# Editing an antibody against a Pedobacter receiver domain

The target is a response regulator receiver domain-containing protein from Pedobacter, and the sequence used here may be just one domain of it. The site spans a glycine-rich loop and neighbouring loops, strands and helices.

Target sequence: MEKVEILVVGCNPEILAVILRLINANEQWNATGAASYAETIDFLQSGTYSLLLLGAGLAEDEETGLRDFASANFPDLKIVDHFGGGSGLLFAEIYQALT

Starting antibody Fv: VH: QVQLVQSGAELKKPGSSVKVSCKASGYDFTRGVMNWVKQAPGQGLEWIGRIFLGSDYTHYNQDFKDKATLTVDKSTNTAYMELSSLRSEDTAVYYCARRRRGGREDWGQGTLVTVSS VL: DIQMTQSPSTLSASVGDRVTITCKASENIDYDLSWYQQKPGKAPKLLIYGASSLYTGVPSRFSGSGSGTDFTLTISSLQPDDFATYYCGQSWDRNETFGQGTKVEVK

In silico complex, binder last:
Amino acid sequence: MEKVEILVVGCNPEILAVILRLINANEQWNATGAASYAETIDFLQSGTYSLLLLGAGLAEDEETGLRDFASANFPDLKIVDHFGGGSGLLFAEIYQALT
Amino acid sequence: QVQLVQSGAELKKPGSSVKVSCKASGYDFTRGVMNWVKQAPGQGLEWIGRIFLGSDYTHYNQDFKDKATLTVDKSTNTAYMELSSLRSEDTAVYYCARRRRGGREDWGQGTLVTVSS
Amino acid sequence: DIQMTQSPSTLSASVGDRVTITCKASENIDYDLSWYQQKPGKAPKLLIYGASSLYTGVPSRFSGSGSGTDFTLTISSLQPDDFATYYCGQSWDRNETFGQGTKVEVK
């Protein structure tokens, strides 16, 4: 079965690692982590993703620019905020976006 | 930093209900989660539940599952909490708190609900 | 539910003191811990999220550290405005829970 590809943006490497671990524990999902605006753009242009999950650490203008870039260039990509939190919030964010 | 405005204080009789409103400003209303928190007089903070502002999906604290109902009106950028079958133990200040990307969070000013015979 | 235990319950301090408040979770919550400040008659205000991230407008004398089950809020040099009650809260689990609070009062 082809996994759902999820790109996760988070500028705190320790928190990003936790999010990736939680997502990757689901056999139907695969998470790729980006630690900056530039790295996120690079991944979006070189890979194919179903979901862009926006975590902490981007400045407001970076987050707005990323959302605008992704919406304009990848209209089928779901863009979701990660509101902080563990499996309960994270999984709800992902499930709601994919359905 | 005042982004959430709650409805005013309520004086209620036992057995009645109350609906507390929490109005948010801004174009990004649906990009958030609204938490509701109870603080009884002289007590700490107790989480009631949350509603996802984009999808209306809810999570409830088991202790409030039959007490509180959370809803959202996207057309007015307003979240609501209704408390049913009010009892004296429901006397408290009730807060809404909007959580945004990354865990940033802002709180409403609180709504005092007093239940008195 | 994940239980959050704060220590101490009450702390007497003077302006200029370094103040340390601890919060212990009953199970691992990784970095999903927030710190709040509340003054009498006012709503709580977020100080720190993600265990160590300072919220907008919060003075740099506030800092947070820790992960897993043991977390610390530090006020490096207590100011008159810092006399308040402080709460930790976790959102790791589906059900959010708060510590019982730590009152920081004038010595």
């Amino acid at each position: 079965m082809e996994k759902v590809e999820i790109l996760v943006v988070g500028c705190n490497p320790e928190i990003l690692a936790v999010i990736l671990r939680l997502i990757n524990a689901n056999e139907q999902w695969n998470a790729t982590g980006a630690a900056s605006y530039a790295e996120t753009i690079d991944f979006l242009q070189s890979g194919t993703y179903s979901l862009l999950l926006l975590g902490a650490g981007l400045a407001e203008d970076e987050e707005t620019g990323l959302r605008d870039f992704a919406s304009a260039n990848f209209p089928d990509l779901k863009i979701v905020d990660h509101f902080g939190g563990g499996s309960g919030l994270l999984f709800a964010e992902i499930y709601q976006a994919l359905t | 930093q005042v982004q959430l405005v709650q409805s005013g204080a309520e004086l209620k009789k036992p057995g009645s209900s109350v609906k507390v409103s929490c109005k948010a400003s801004g174009y990004d209303f649906t990009r958030g989660v609204m938490n509701w928190v109870k603080q009884a007089p002289g007590q700490g903070l107790e989480w009631i539940g949350r509603i996802f502002l984009g999808s209306d999906y809810t999570h409830y604290n088991q202790d409030f599952k039959d007490k509180a109902t959370l809803t959202v009106d996207k057309s007015t950028n307003t979240a609501y909490m209704e408390l049913s079958s009010l009892r004296s133990e429901d006397t408290a200040v009730y807060y809404c708190a909007r959580r945004r990307r990354g865990g940033r969070e802002d709180w409403g000013q609180g709504t005092l609900v007093t239940v008195s015979s | 539910d994940i239980q959050m235990t704060q220590s101490p319950s009450t702390l007497s301090a003077s302006v200029g003191d370094r103040v340390t408040i601890t919060c212990k979770a009953s199970e691992n919550i990784d970095y999903d811990l927030s710190w709040y400040q509340q003054k009498p008659g006012k709503a709580p205000k977020l100080l720190i999220y993600g265990a160590s991230s300072l919220y907008t407008g919060v003075p740099s004398r506030f800092s947070g550290s820790g992960s897993g089950t043991d977390f610390t809020l530090t006020i490096s040099s207590l100011q008159p405005d810092d006399f308040a009650t402080y709460y930790c809260g976790q959102s790791w689990d589906r059900n959010e829970t708060f510590g019982q609070g730590t009152k920081v009062e004038v010595k």

H: and L: mark the antibody's heavy and light chains, each numbered sequentially, and residues without a prefix belong to the target. All structures and effects on binding are computed, not measured. Each variant is built from, and compared with, the best design so far.

Variant 1. H:V33Y + H:S55L gives a large predicted loss. Originally, H:Val33 rests against Phe83 and H:Ser55 hydrogen-bonds to Gln96. Tyrosine may crowd the first spot, and leucine has no hydroxyl for the second, but the variant cannot be placed reliably on the target, so neither idea can be checked.

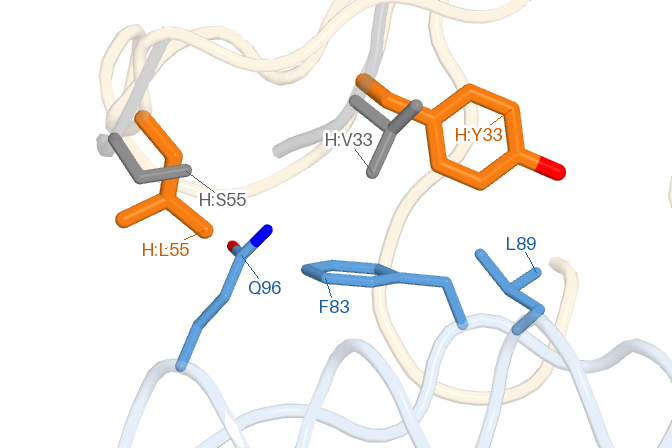
H:V33Y + H:S55L near Phe83, Leu89 and Gln96, with old side chains in gray, new ones in orange and target residues in blue. Throughout, dashed lines are the polar contacts of just the one model drawn; the text counts only contacts that most of the models share.

Variant 2. H:R31G + H:Y57K is expected to hurt badly. H:Arg31 forms salt bridges with Glu63 and Asp81, despite lying against the like-charged Arg67, and H:Tyr57 leans on Gln96. Glycine cannot supply those bridges, a plausible cost, though the model again finds no dependable binding arrangement to inspect.

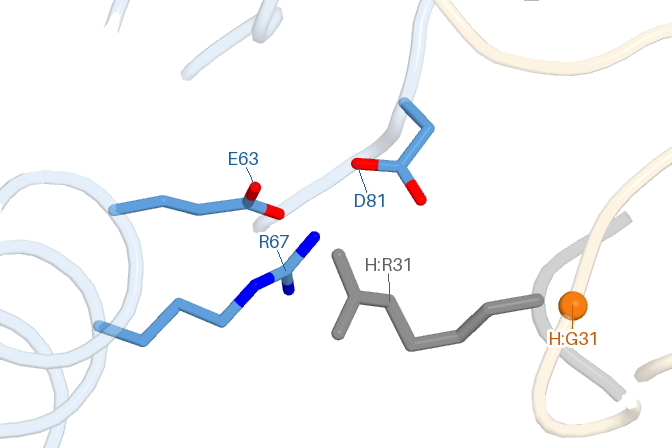
H:R31G with Glu63, Arg67 and Asp81.

Variant 3. With H:R100W + L:W92K, predicted binding is essentially unchanged. H:100 only grazes the target with either side chain. L:Trp92 covers Val18, Leu22 and Gly86; lysine gives up that packing and sits near the positive Arg21, while the backbone hydrogen bonding shifts from Gly86 to Ser87 and Gly88. A new salt bridge from H:Arg101 to Glu63 may help compensate. Neither edit is kept.

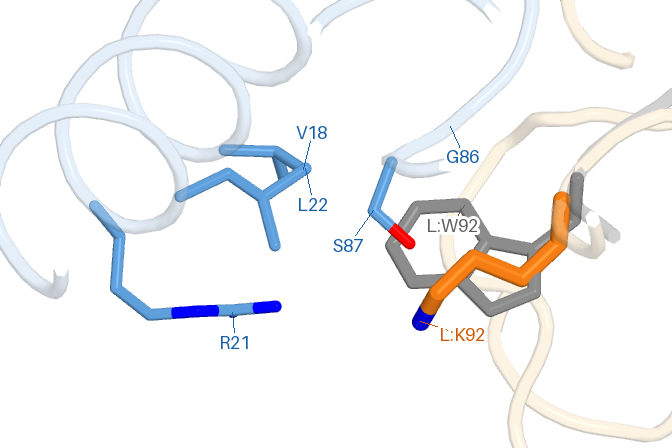
L:W92K with Val18, Arg21, Leu22, Gly86 and Ser87.

Variant 4. The predicted effect of H:R99V + H:G102Y is negative. Valine still touches Phe83, and tyrosine keeps the backbone hydrogen bond to His82 while adding packing on Ile15 and the His82–Gly84 stretch. However, H:Gly103 loses its backbone bond to Phe83, and L:Tyr31 loses Ile15 and its hydrogen bond to Glu14. The new ring may be displacing its neighbours.

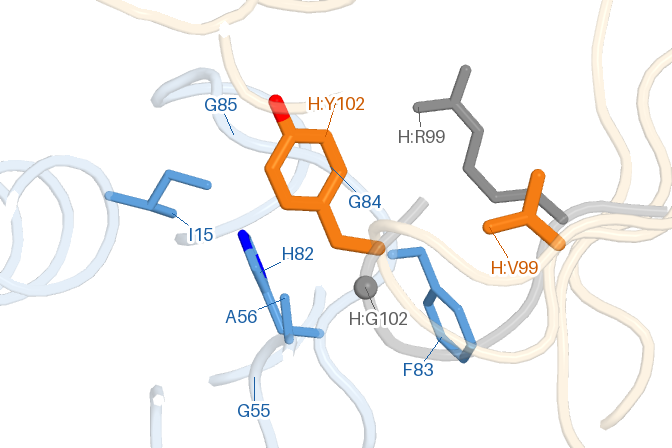
H:R99V + H:G102Y with Ile15, Gly55, Ala56 and His82 through Gly85.

Variant 5. L:S91D brings a predicted gain. This light-chain CDR3 position keeps its backbone hydrogen bond to Gly86, and aspartate adds packing against Gly85. Glycine leaves the target's main chain exposed, so a slightly larger side chain may fit more snugly here. The edit is carried forward.

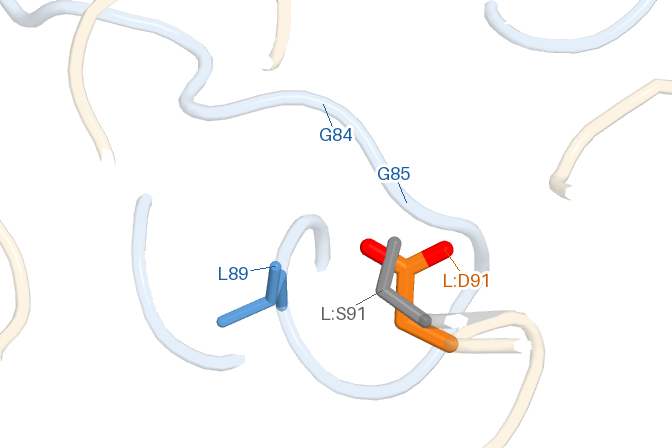
L:S91D with Gly84, Gly85 and Leu89.

Variant 6. H:Y57F + L:Y31F makes no real difference to the prediction. Both edits remove a hydroxyl, and both rings stay in contact: H:Phe57 with Ala92 and Gln96, L:Phe31 with Glu14, Ile15 and Val18. The hydrogen bond to Glu14 disappears, suggesting that it matters little. The tyrosines stay.

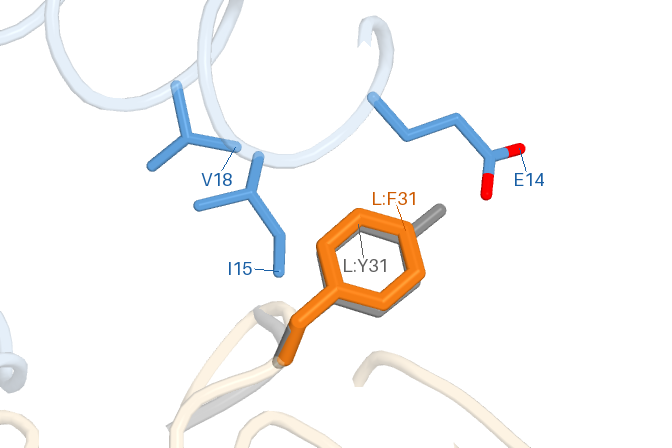
L:Y31F with Glu14, Ile15 and Val18.

Variant 7. H:G54E is expected to hurt. Neither residue makes a consistent contact with the target, so the contacts offer no explanation. Glycine may allow a turn in heavy-chain CDR2 that glutamate adopts less easily.

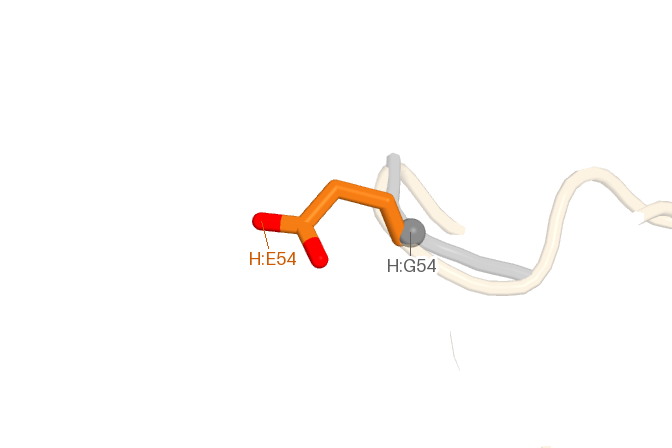
H:G54E, with no target residue close enough to draw.

Variant 8. A large predicted loss follows H:R50M + H:G102S. Methionine still lies against Leu89, and serine bonds through its backbone to Phe83 as well as His82. The light chain fares worse, losing contacts with Ile15 and Val18 and the backbone bond from L:Asp91 to Gly86. Either edit might shift how the antibody sits.

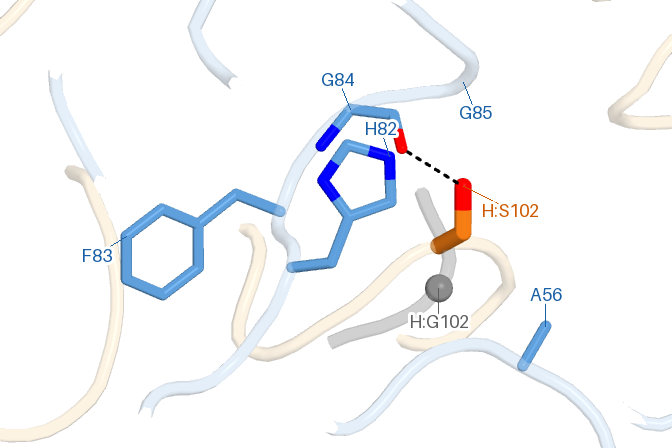
H:G102S with Ala56 and His82 through Gly85.

Variant 9. For H:R100M + L:D32Y, the predicted effect is strongly negative. H:100 remains at the edge of Phe83. L:Asp32 hydrogen-bonds to the Gly86 backbone, whereas tyrosine spreads over Val18, Gly85 and Gly86 without that bond. L:Tyr31 also loses Ile15 and its bond to Glu14, and H:Arg104 its salt bridge to Glu60. The ring may be too bulky, though the arginine's removal could also matter.

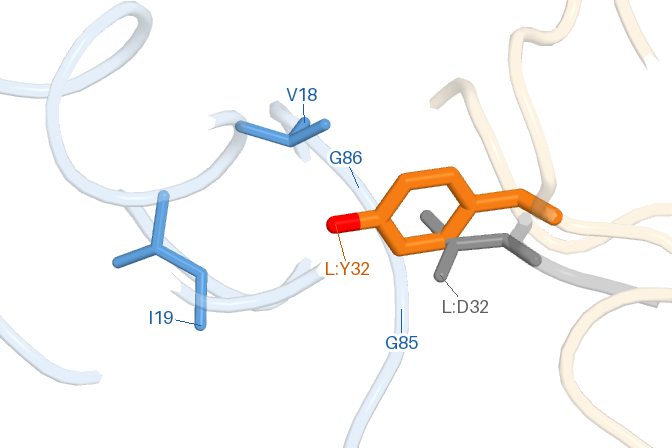
L:D32Y with Val18, Ile19, Gly85 and Gly86.

Variant 10. H:R101N + L:D32N comes out as a predicted loss. H:Arg101 stretches across Leu54, Gly55, Glu63 and Asp81. The shorter asparagine keeps the hydrogen bond to the Gly55 backbone and adds one to Glu63, but of that packing only Asp81 remains. L:Asn32 loses the bond to Gly86, so either edit could be responsible.

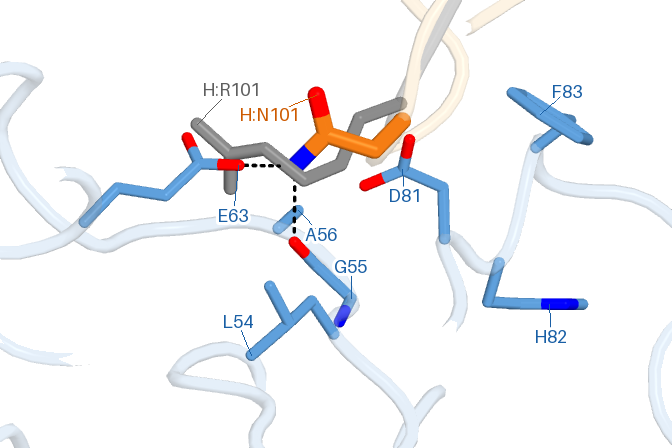
H:R101N with Leu54, Gly55, Ala56, Glu63, Asp81, His82 and Phe83.

Variant 11. H:G32A + L:R94E is expected to help. H:32 only brushes Phe83 before and after, while L:Glu94 settles against Gly88, which arginine hardly reached. That closer fit may contribute, or alanine may steady heavy-chain CDR1; the pair does not separate them. Both edits join the best design so far.

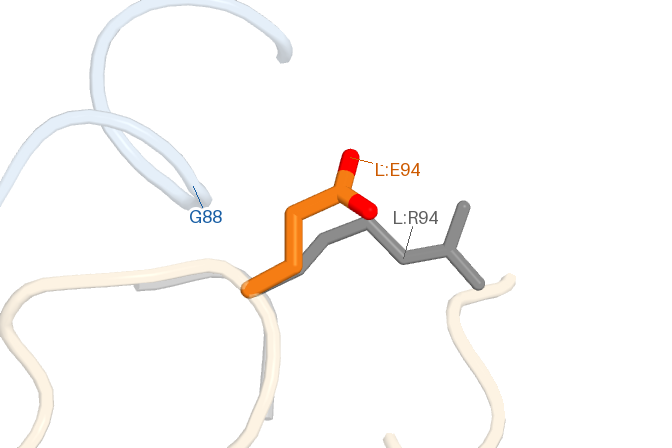
L:R94E with Gly88.

Variant 12. The predicted effect of L:D32S + L:Y55H is positive. Serine preserves the packing on Gly85 and the hydrogen bond to the Gly86 backbone, using a smaller, uncharged side chain that may be easier to bury. L:55 has no lasting target contact either way. L:Trp92 gains a backbone bond to Gly88, while H:Gly103 loses its bond to Phe83. Credit belongs to the pair, and both are kept.

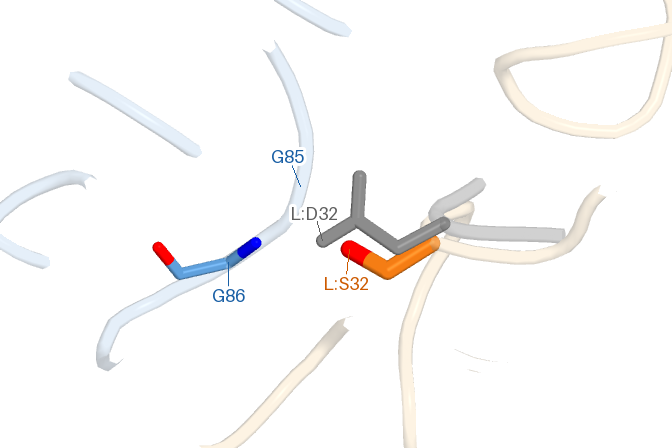
L:D32S with Gly85 and Gly86.

Variant 13. H:F52Y + H:G102E yields a predicted loss. H:Phe52 nestles among Phe83, Leu89, Ala92 and Gln96, but tyrosine retains only Phe83 and Gln96, perhaps because its hydroxyl suits this largely nonpolar patch poorly. Glutamate touches Gly84 and loses the backbone bond to His82. H:Arg99 and H:Arg101 also lose their bonds to the Phe83 and Gly55 backbones.

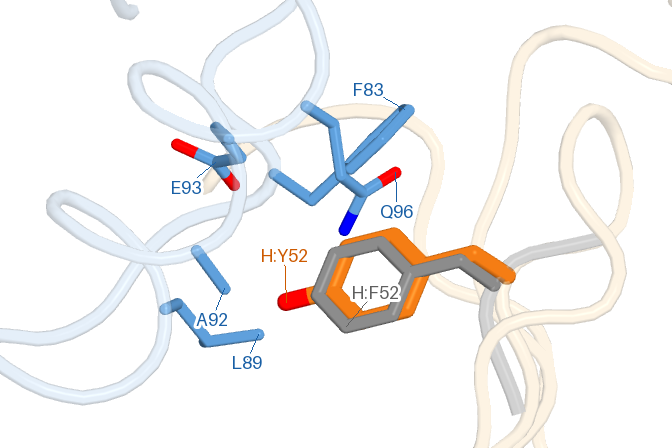
H:F52Y with Phe83, Leu89, Ala92, Glu93 and Gln96.

Variant 14. H:R100A + L:D91S is expected to hurt considerably. Returning to serine removes the packing on Gly85. Alanine, like arginine, scarcely reaches Phe83, yet its neighbours rearrange: H:Arg99 loses its bond to the Phe83 backbone, while H:Arg101 gains salt bridges to Glu63 and Asp81. Those bridges do not rescue the prediction.

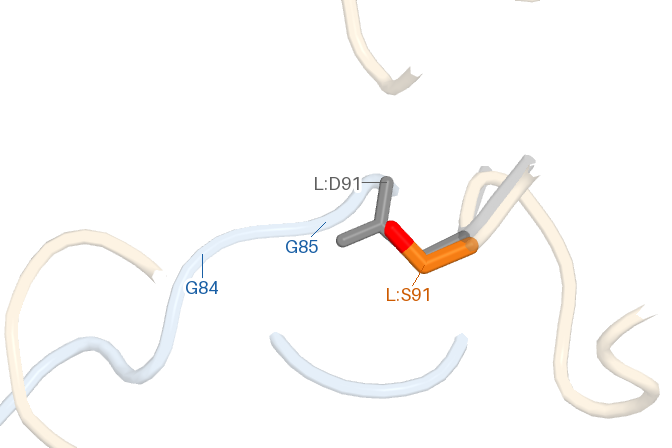
L:D91S with Gly84 and Gly85.

Variant 15. With H:R101L + L:S53Q, the predicted effect is negative. Leucine covers the same target residues as arginine but has no charge and drops the hydrogen bond to Gly55. Nearby, H:Arg31 loses its bridge to Glu63, and H:Arg99 and H:Gly102 lose their bonds to the target backbone. L:53 remains marginal to Asn12. Packing alone at H:101 seems insufficient, though the edit is not tested by itself.

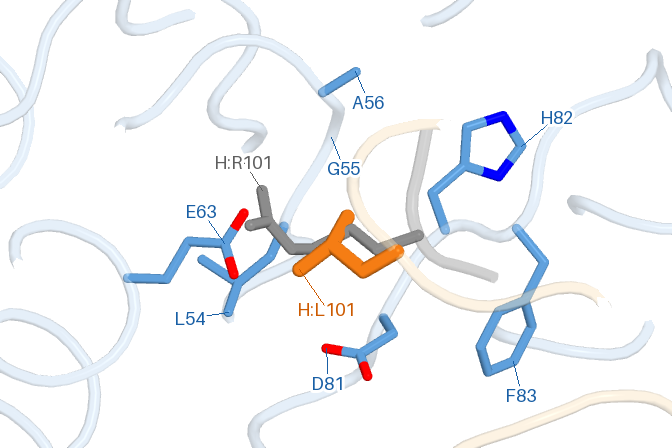
H:R101L with Leu54, Gly55, Ala56, Glu63, Asp81, His82 and Phe83.

Variant 16. On its own, L:D91S gives a predicted loss. The Gly85 packing goes again, even though the Gly86 bond persists and H:Gly103 regains its bond to Phe83. This supports aspartate here. The loss is milder than in variant 14, implying that H:R100A added a cost there despite the position's slight contact.

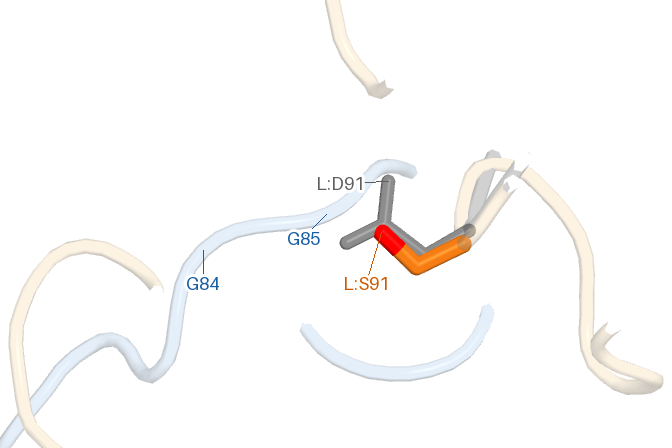
L:D91S with Gly84 and Gly85.

Variant 17. H:R31N + L:W92F produces a large predicted loss. Asparagine trades the salt bridges to Glu63 and Asp81 for a hydrogen bond to Asp81. Phenylalanine loses Val18, Leu22 and the backbone bond to Gly88, and L:Asp91 slips off Gly85. Since variant 3 tolerated losing the tryptophan and variant 2 also suffered without H:Arg31, the arginine is the likelier cause, though that remains an inference.

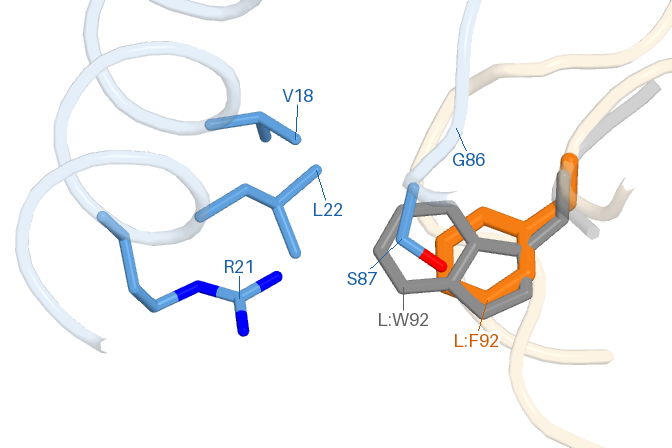
L:W92F with Val18, Arg21, Leu22, Gly86 and Ser87.

The best design overall is variant 12, carrying H:G32A + L:D32S + L:Y55H + L:S91D + L:R94E. It shows a large predicted gain over the start, and its interface is modelled with confidence.

Final sequence: VH: QVQLVQSGAELKKPGSSVKVSCKASGYDFTRAVMNWVKQAPGQGLEWIGRIFLGSDYTHYNQDFKDKATLTVDKSTNTAYMELSSLRSEDTAVYYCARRRRGGREDWGQGTLVTVSS VL: DIQMTQSPSTLSASVGDRVTITCKASENIDYSLSWYQQKPGKAPKLLIYGASSLHTGVPSRFSGSGSGTDFTLTISSLQPDDFATYYCGQDWDENETFGQGTKVEVK

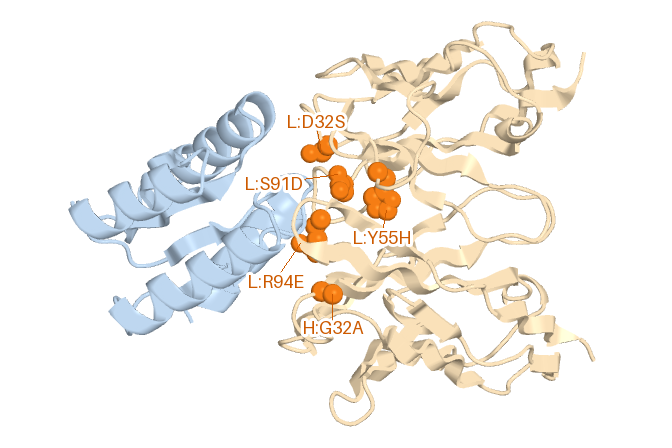
The final complex, with the target in pale blue, the antibody in pale orange and side chains that differ from the start as orange spheres.

So what does this target want? Along its glycine-rich loop, the predictions favor compact polar residues that sit close to the backbone. Aspartate at L:91, against Gly85, has the clearest support. Serine at L:32 keeps the bond to Gly86 that tyrosine and asparagine lose, and glutamate at L:94 meets Gly88, though both arrived with partner edits.

At Glu63 and Asp81, the predictions favor long, positive side chains, with arginine at H:31 and H:101. The surface around Phe83, Leu89 and Ala92 appears to suit H:Phe52, flanked by H:Val33, H:Arg50 and H:Arg99, with H:Ser55 and H:Tyr57 meeting Gln96. Across the site, L:Tyr31 and L:Trp92 cover Val18 beside the salt bridge from L:Asp30 to Arg21, although each tolerated one substitution in a paired edit.

The predictions argue against glutamate at H:54, alanine at H:100 and bulk at L:32. They also favor leaving glycine at H:102, where it pairs with the His82 backbone, since every variant replacing it fared worse, albeit always with a second edit. Added contacts are not enough by themselves: several variants gained packing or salt bridges and still ended in a predicted loss.